The target is a transglycosylase SLT domain-containing protein.

Target sequence: MHFTQFKELVVIPTLKYLDPEIPYSETAADLLMMTAAHESLRCRYIKQYQGPALGVFQMEPATEKDIFDNYLIYRAPLLNKIKALMSEQDNQLIVNLGYATAMARVHYFRDHKALPLQNEDNYSAYIESLGDYAKRVYNTKEGKATPARYVTDYENWKADLY

Starting minibinder sequence: DQNLEDSLRYMKAKLRDVKELLDSEIASPEYKKKEALHEKAAIEDIQEQNPASLEDEEFKKVYAEFLKYFNKIMKM

Structure prediction before any mutation:
Amino acid sequence: MHFTQFKELVVIPTLKYLDPEIPYSETAADLLMMTAAHESLRCRYIKQYQGPALGVFQMEPATEKDIFDNYLIYRAPLLNKIKALMSEQDNQLIVNLGYATAMARVHYFRDHKALPLQNEDNYSAYIESLGDYAKRVYNTKEGKATPARYVTDYENWKADLY
Amino acid sequence: DQNLEDSLRYMKAKLRDVKELLDSEIASPEYKKKEALHEKAAIEDIQEQNPASLEDEEFKKVYAEFLKYFNKIMKM
């Protein structure tokens, strides 16, 4: 997947669509790009081999169900925005990039910690904090990835556009 | 300062969430308290990351309103 096209044509428009229910920020866009960089190897995979994870953000159906049953049901404006992205086809996490992006953003927004703030004076501190955040929230304790791996995958994808 | 503006919008979203949570007819009191504690922790994390927010008048106003709804939930 082309880095700038995915960011500018899918991720940013989806995050802006969720605003103000989930406020847009540049950190949120960076986080989702980092997540896709690592979880699906730059959107190379849309289904986990021999596992349940689905789509470019590798969300499990159990996580998708938990988001609806235990979070969105109590947040009607946000729920209505998410439902408006969906078609009647099965496997929306696979076939619908906007829905998959929105659900990944909701998963992060549910967390009890805010996103790292931008740090113009220390990019390394910012991006390492973002890698820590992605690892903690999106990858389980049983996951083999490190925060540094999230950062490396993101930076390598971003650099391949040059 | 874009970080202060981003922090304020984030807190306004958390205020909206806690208002909807208080008014929910289907959420249990236990669920409401658990989620309200998560929302409060997220706002406090913003305050730690951006100490300038503690002196911003709009941030203080929105946080005081959040605490009003938070305290109502915690008394349930």

All structures and outcomes here are computed predictions, and none has been measured experimentally.

The binder's Tyr10, in helix 1, rests against the target's Phe109 and Ala114. Does isoleucine in place of Tyr10 make association less stable than in the starting design?

Prediction: Yes, association becomes far less stable, and the starting design remains the running best. The mutant has no reliable bound position, perhaps because a short, branched side chain cannot cover the surface that the aromatic ring does.

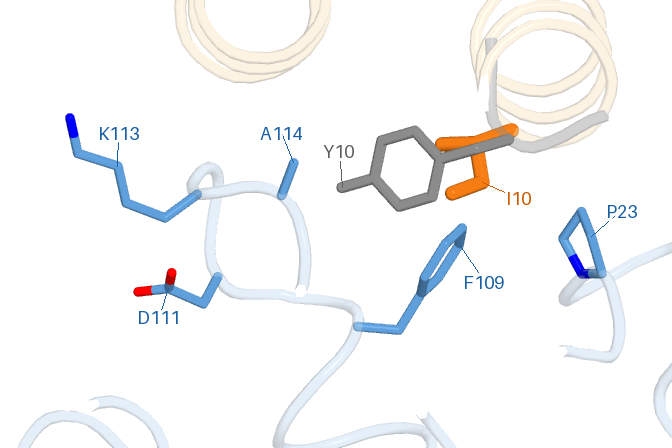
Isoleucine (orange) in place of the binder's Tyr10 (gray), with the target's Pro23, Phe109 and Ala114 in blue. These views use one predicted model apiece and draw its polar contacts as dashes; the text follows the consensus of the predictions, so the two can differ.

The binder's Asn3, early in helix 1, touches the target's Leu117 and hydrogen-bonds to its backbone at Gln118. What does leucine in place of Asn3 do to affinity?

Prediction: It lowers affinity sharply, and the mutation is dropped. No dependable complex emerges. Leucine is similar in size but lacks the amide, so the loss of a polar contact may contribute.

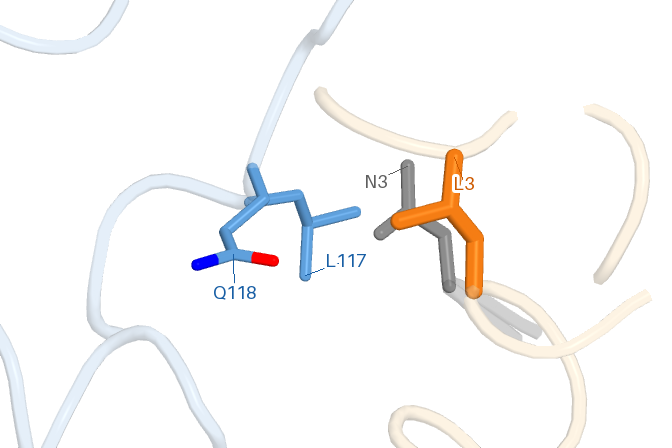
Leucine in place of Asn3, beside the target's Leu117 and Gln118.

The binder's Asp17, in helix 1, forms a salt bridge with the target's Arg75. Its Asp45, in helix 2, touches the target's Lys113 and hydrogen-bonds to the Ala114 backbone. With serine in place of Asp17 and proline in place of Asp45, would binding suffer?

Prediction: Yes, binding would suffer badly, so neither is kept. The mutant cannot be placed with confidence. Serine gives up the charge and proline tends to disrupt helices, so either could be responsible.

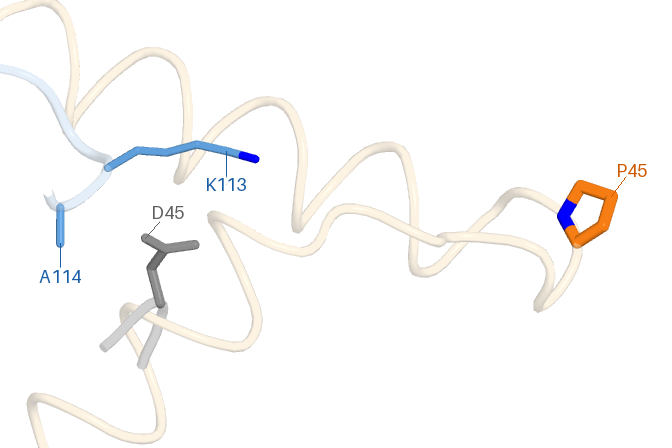
Proline in place of Asp45, overlaid on the earlier design's pose near the target's Lys113 and Ala114.

Ala27, in the loop after the binder's first helix, lies against the target's Tyr74. Is it true that tryptophan in place of Ala27 would leave binding unaffected?

Prediction: No, binding would drop steeply, and alanine stays. No trustworthy bound arrangement is found. The loop may sit too close to the target to admit a bulky indole ring.

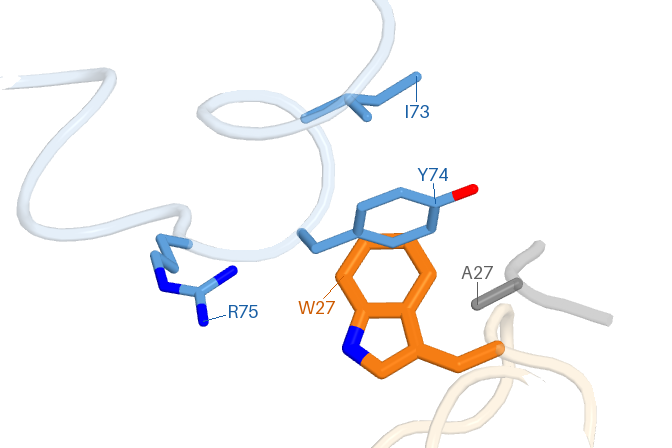
Tryptophan in place of Ala27, with the target's Ile73, Tyr74 and Arg75.

The binder's Gln49, in helix 2, hydrogen-bonds to the target's backbone at Leu115 and Leu117 and leans on Leu117. How does the mutant with phenylalanine in place of Gln49 bind compared with the running best?

Prediction: It binds far more weakly and is set aside. Its contacts are uncertain, but phenylalanine has no polar group, so it probably leaves this stretch of target backbone short of hydrogen-bond partners.

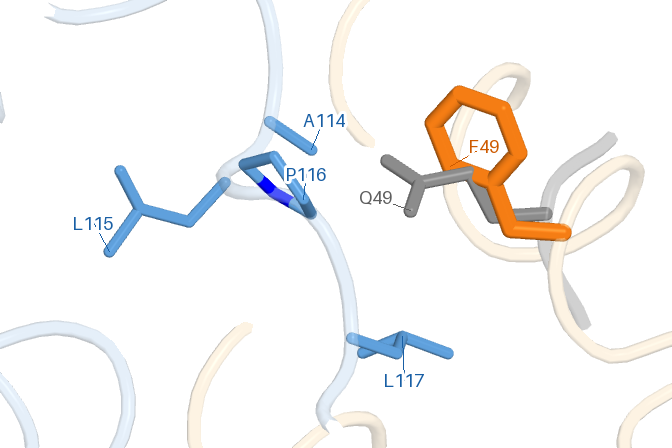
Phenylalanine in place of Gln49, along the target's Ala114 to Leu117.

The binder's Asn3 meets the target's Leu117 and Gln118, while its Ala42, in helix 2, shares a backbone-to-backbone hydrogen bond with the target's His112. Do glutamine in place of Asn3 and proline in place of Ala42 make association less stable?

Prediction: Yes, association becomes much less stable, and both are discarded. There is no convincing docked structure. Proline lacks a backbone NH and may distort the helix, though its effect cannot be separated from glutamine's.

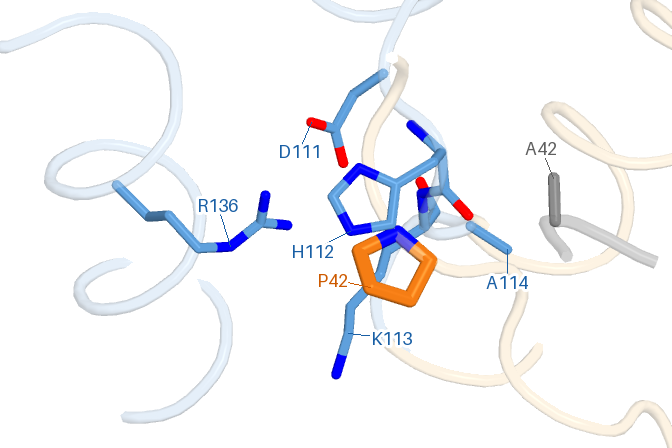
Proline in place of Ala42, overlaid on the earlier design's pose near the target's Asp111 to Ala114.

The binder's Ala42 holds the target's His112 through that backbone hydrogen bond. What does valine in place of Ala42 do to affinity?

Prediction: It raises affinity greatly, and this mutant becomes the running best. Val42 nestles against the target's His112 and Ala114, although the backbone bond is no longer seen. The binder's His38 gains contacts with the target's Arg110 and Asp111, and its Arg16 with the target's Pro20, while its Tyr31 loses packing against the target's Asn70. Valine's extra methyl groups plausibly fill space that alanine leaves beside the target loop.

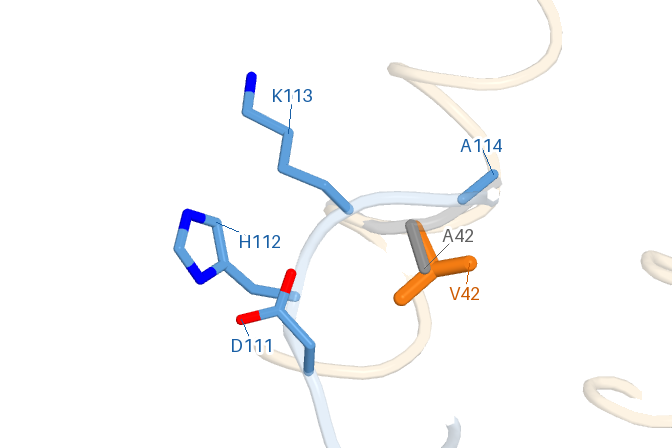
Valine in place of Ala42, beside the target's His112, Lys113 and Ala114.

The binder's Tyr10 now touches the target's Pro23, Phe109 and Ala114. Its Tyr31, in helix 2, lies against the target's Tyr74 and hydrogen-bonds to the Asn70 backbone. With isoleucine in place of both Tyr10 and Tyr31, would binding suffer?

Prediction: Yes, binding would suffer, and both tyrosines stay. Ile10 reaches only Pro23, and Ile31 only Tyr74. The binder's Lys14 and His38 also lose hydrogen bonds to the target's backbone, though its Glu20 gains contacts. Isoleucine seems too short for one or both sites.

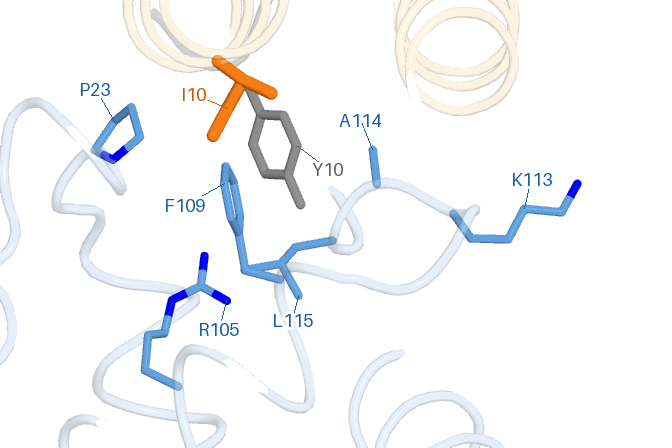
Isoleucine in place of Tyr10, among the target's Pro23, Arg105, Phe109 and Ala114.

The binder's Asn3 still contacts the target's Leu117 and Gln118 backbone. Is it true that arginine in place of Asn3 would leave binding unaffected?

Prediction: No, binding would drop a great deal, so asparagine is retained. Arg3 keeps both contacts, but the binder's Arg9 and Gln49 lose hydrogen bonds to the target's backbone at Tyr24 and Ala114, respectively. The longer side chain may shift how the binder sits, though its own contacts do not explain the loss.

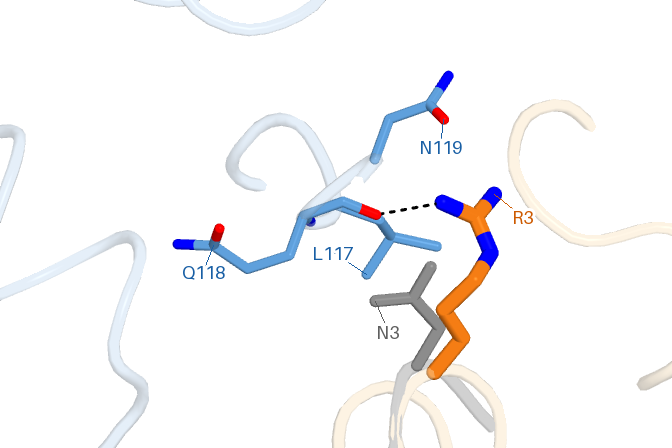
Arginine in place of Asn3, near the target's Leu117, Gln118 and Asn119.

The binder's Tyr10 spans the target's Pro23, Phe109 and Ala114, whereas its Ala41, in helix 2, only grazes the target's His112. How does the mutant with valine in place of Tyr10 and leucine in place of Ala41 bind compared with the running best?

Prediction: It binds much more weakly and is not carried forward. Its position on the target is unresolved. Losing the ring is a likely cause, given the isoleucine mutants, but leucine may contribute too.

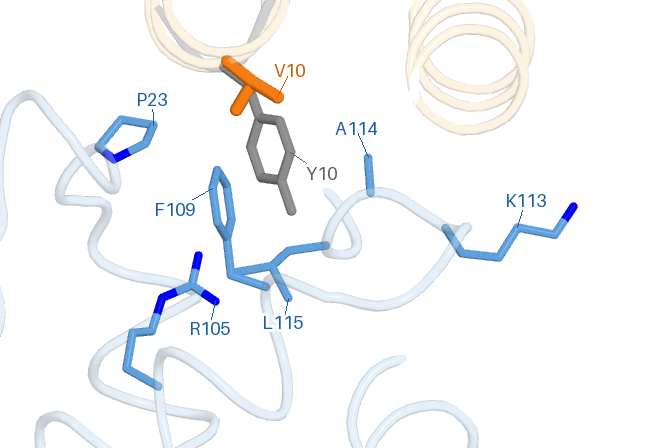
Valine in place of Tyr10, overlaid on the earlier design's pose near the target's Pro23, Phe109 and Ala114.

The binder's Tyr10 covers that same nonpolar patch, and its Gln49 now hydrogen-bonds to the target's backbone at Ala114, Leu115 and Leu117. Do histidine in place of Tyr10 and methionine in place of Gln49 make association less stable?

Prediction: Yes, association becomes far less stable, and neither is adopted. No reliable complex is found. Histidine's ring is smaller and more polar, and methionine lacks glutamine's amide, so both sites may be compromised.

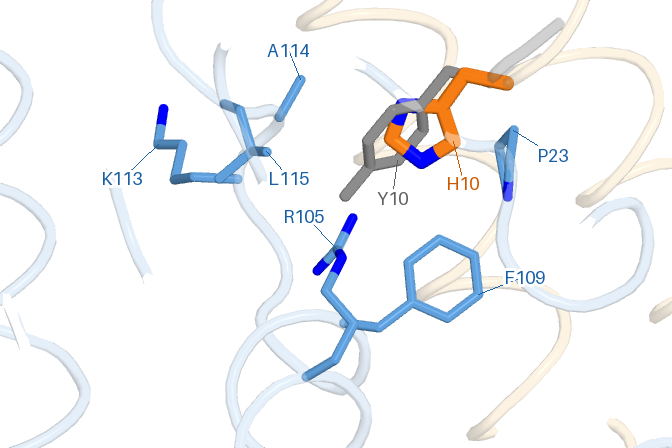
Histidine in place of Tyr10, with the target's Pro23, Phe109 and Ala114.

The binder's Ala13, in helix 1, sits against the target's Pro23. What does methionine in place of Ala13 do to affinity?

Prediction: It lowers affinity greatly, and alanine remains. The mutant has no well-defined bound position. The helix probably passes so near the proline ring that a long side chain pushes the partners apart.

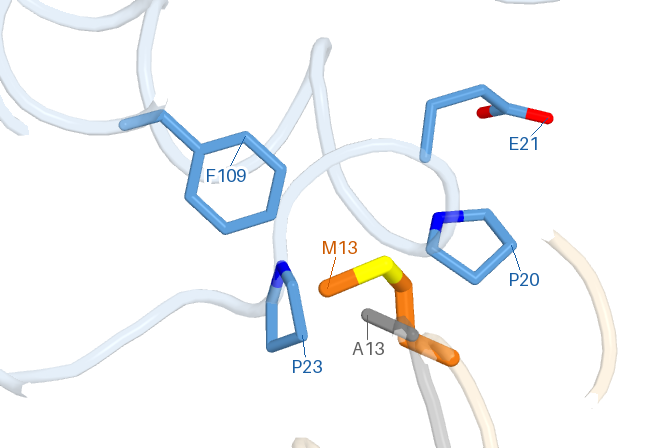
Methionine in place of Ala13, near the target's Pro20, Glu21, Pro23 and Phe109.

The binder's Asn3 contacts the target's Leu117 and Gln118. Its Lys14, in helix 1, lies along the target's Phe109 and hydrogen-bonds to that residue's backbone. With arginine in place of Asn3 and glycine in place of Lys14, would binding suffer?

Prediction: Yes, binding would suffer severely, and the pair is dropped. New contacts cannot be assigned with confidence. Arginine alone is already costly here, and glycine may add to the damage by removing a side chain and loosening the helix.

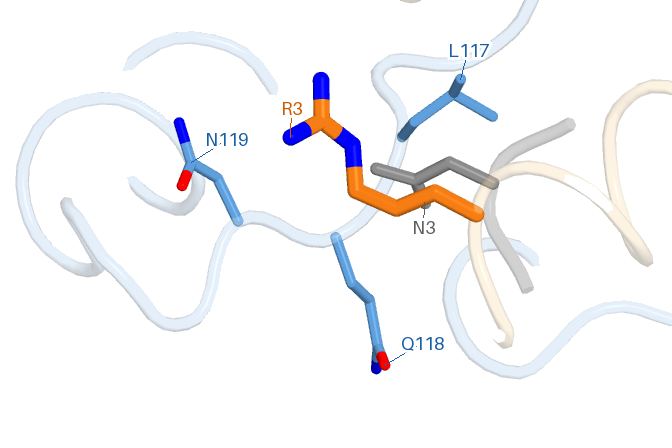
Arginine in place of Asn3, beside the target's Leu117 to Asn119.

The binder's Ala41 makes only glancing contact with the target's His112. Is it true that glycine in place of Ala41 would leave binding unaffected?

Prediction: No, binding would drop, so alanine stays. Gly41 brushes His112 just as lightly, and the contacts offer no explanation. Glycine's poor ability to support a helix is one possibility.

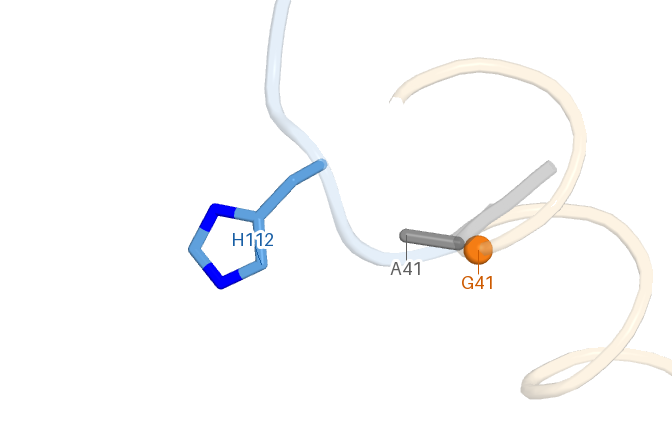
Glycine in place of Ala41, next to the target's His112.

The binder's Tyr10 meets the target's Pro23, Phe109 and Ala114, and its Tyr31 the target's Asn70 and Tyr74. How does the mutant with tryptophan in place of Tyr10 and histidine in place of Tyr31 bind compared with the running best?

Prediction: It binds far more weakly and is discarded. Trp10 trades the target's Pro23 for Leu115, and His31 keeps Tyr74 but loses the Asn70 hydrogen bond. The binder's Lys14 also loses its bond to Phe109. At one or both sites, being aromatic is apparently not enough.

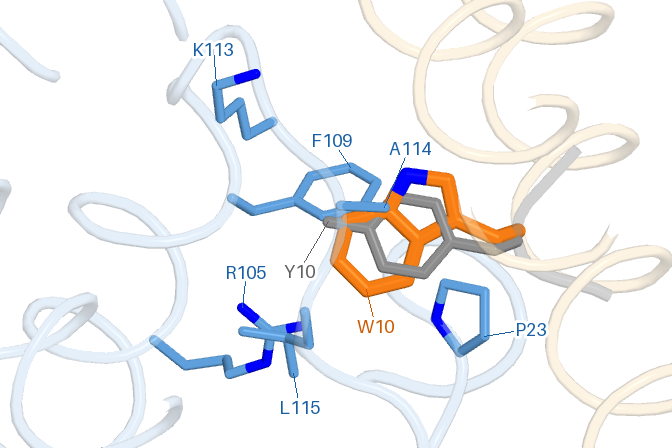
Tryptophan in place of Tyr10, among the target's Pro23, Phe109, Ala114 and Leu115.

The binder's His38, in helix 2, hydrogen-bonds to the target's backbone at Arg110 and His112, and touches its Asp111 and His112. Does asparagine in place of His38 make association less stable?

Prediction: No, association becomes more stable, and Asn38 joins Val42 in the running best. Asn38 keeps the Arg110 bond and the packing against His112. Val42 gains a backbone hydrogen bond to His112, while the binder's Gln49 loses its bond to the target's Ala114. The compact amide may let the helix settle more comfortably against the loop despite making fewer contacts itself.

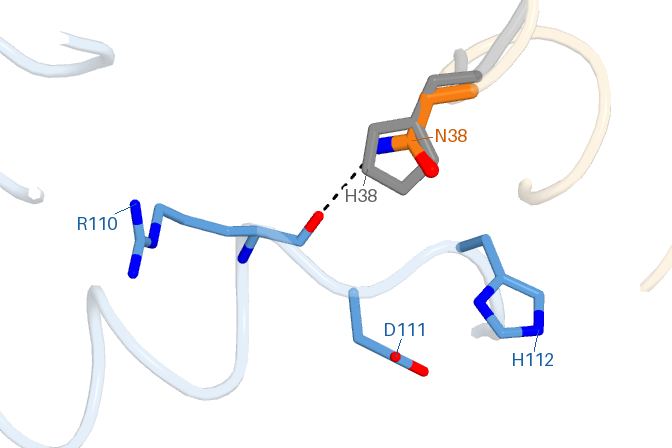
Asparagine in place of His38, beside the target's Arg110, Asp111 and His112.

The binder's Asn3 touches the target's Leu117 and bonds to the Gln118 backbone. Its Glu35, in helix 2, forms a salt bridge with the target's Arg75. What do tryptophan in place of Asn3 and glutamine in place of Glu35 do to affinity?

Prediction: They lower it, and neither is kept. Trp3 rests on Leu117 and Gln118 without the hydrogen bond, and neutral Gln35 has no lasting contact with the target. Either lost polar interaction could account for the decline.

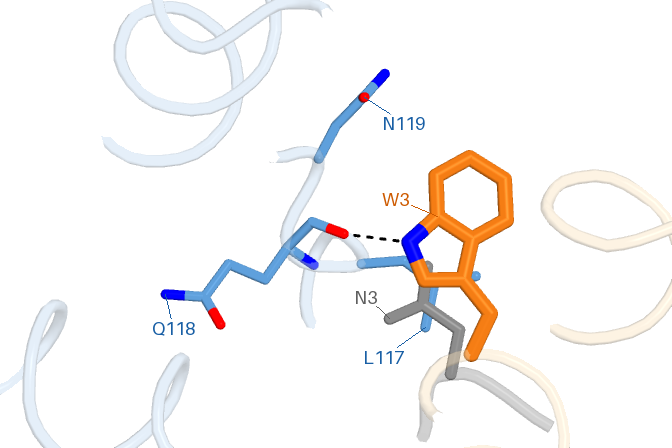
Tryptophan in place of Asn3, with the target's Leu117, Gln118 and Asn119.

The binder's Lys14 both touches the target's Phe109 and hydrogen-bonds to its backbone. With tyrosine in place of Lys14, would binding suffer?

Prediction: Yes, binding would suffer greatly, so lysine remains. Tyr14 still touches Phe109 but loses the bond. The binder's Tyr10, Ile26 and Asn38 also lose contacts with the target's Ala114, Ile73 and Arg110, respectively. A rigid ring seems to unsettle an interface that accommodates slender, flexible lysine.

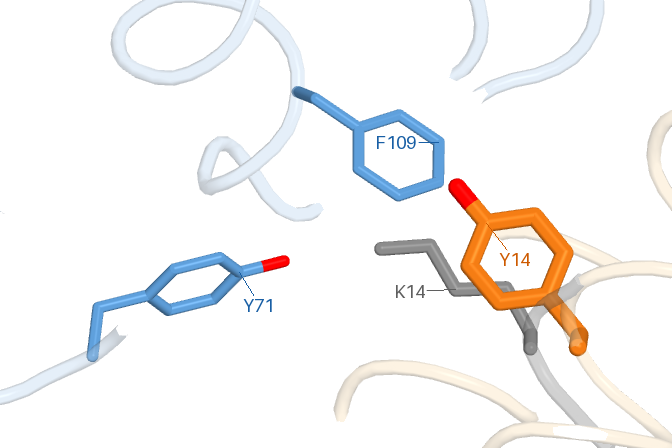
Tyrosine in place of Lys14, near the target's Tyr71 and Phe109.

The binder's Glu20, in helix 1, lies against the target's Pro77, while its Leu37, in helix 2, makes no consistent contact with the target. Is it true that methionine in place of Glu20 and lysine in place of Leu37 would leave binding unaffected?

Prediction: No, binding would rise, and both enter the running best. Met20 touches the target's Arg75 as well as Pro77, while Lys37 finds no regular partner. Methionine may suit the proline ring and arginine's hydrocarbon stem, and lysine may suit an exposed site, but neither mutation is tested alone.

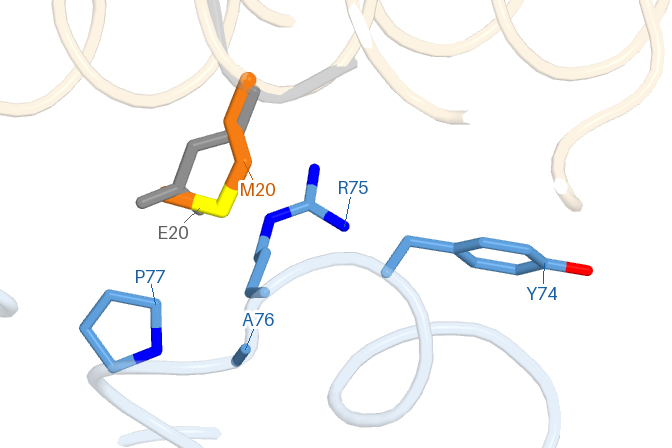
Methionine in place of Glu20, beside the target's Tyr74, Arg75, Ala76 and Pro77.

The best design overall has methionine in place of Glu20, lysine in place of Leu37, asparagine in place of His38 and valine in place of Ala42. It is predicted to bind far better than the starting design, with a confidently modelled interface.

Final sequence: DQNLEDSLRYMKAKLRDVKMLLDSEIASPEYKKKEAKNEKAVIEDIQEQNPASLEDEEFKKVYAEFLKYFNKIMKM

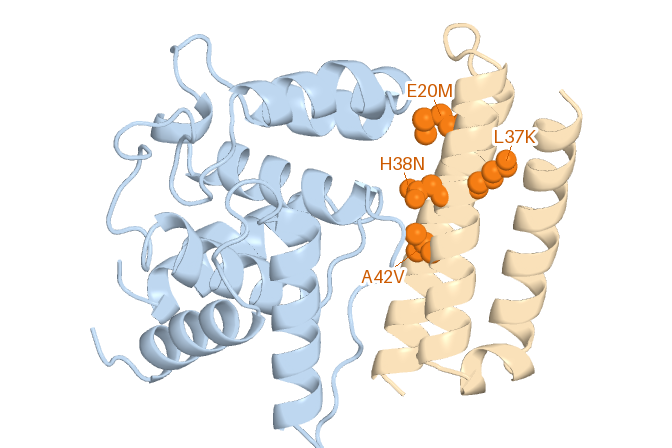
The whole final complex, with the target pale blue, the binder pale orange and the side chains that differ from the start as orange spheres.

The predictions favor a binder that follows the target's stretch from Phe109 to Gln118 with close packing and hydrogen bonds to its backbone. On the binder, that means tyrosine at 10, lysine at 14, amides at Asn3, Asn38 and Gln49, and valine at 42, the largest single gain. The binder's Asp45 adds a salt bridge to the target's Lys113.

Around the target's Arg75, the favored design keeps its acidic Asp17, Glu35 and Glu39, though none is tested alone, and lays its Tyr31 against the target's Tyr74. The binder's Met20 and Lys37 are favored as a pair.

The predictions argue against bulk at the binder's Ala13 and Ala27, which face the target's Pro23 and Tyr74, and against swapping its backbone-binding polar side chains for greasy or aromatic ones. Every mutant that puts proline or glycine into an interface helix is also predicted to bind more weakly.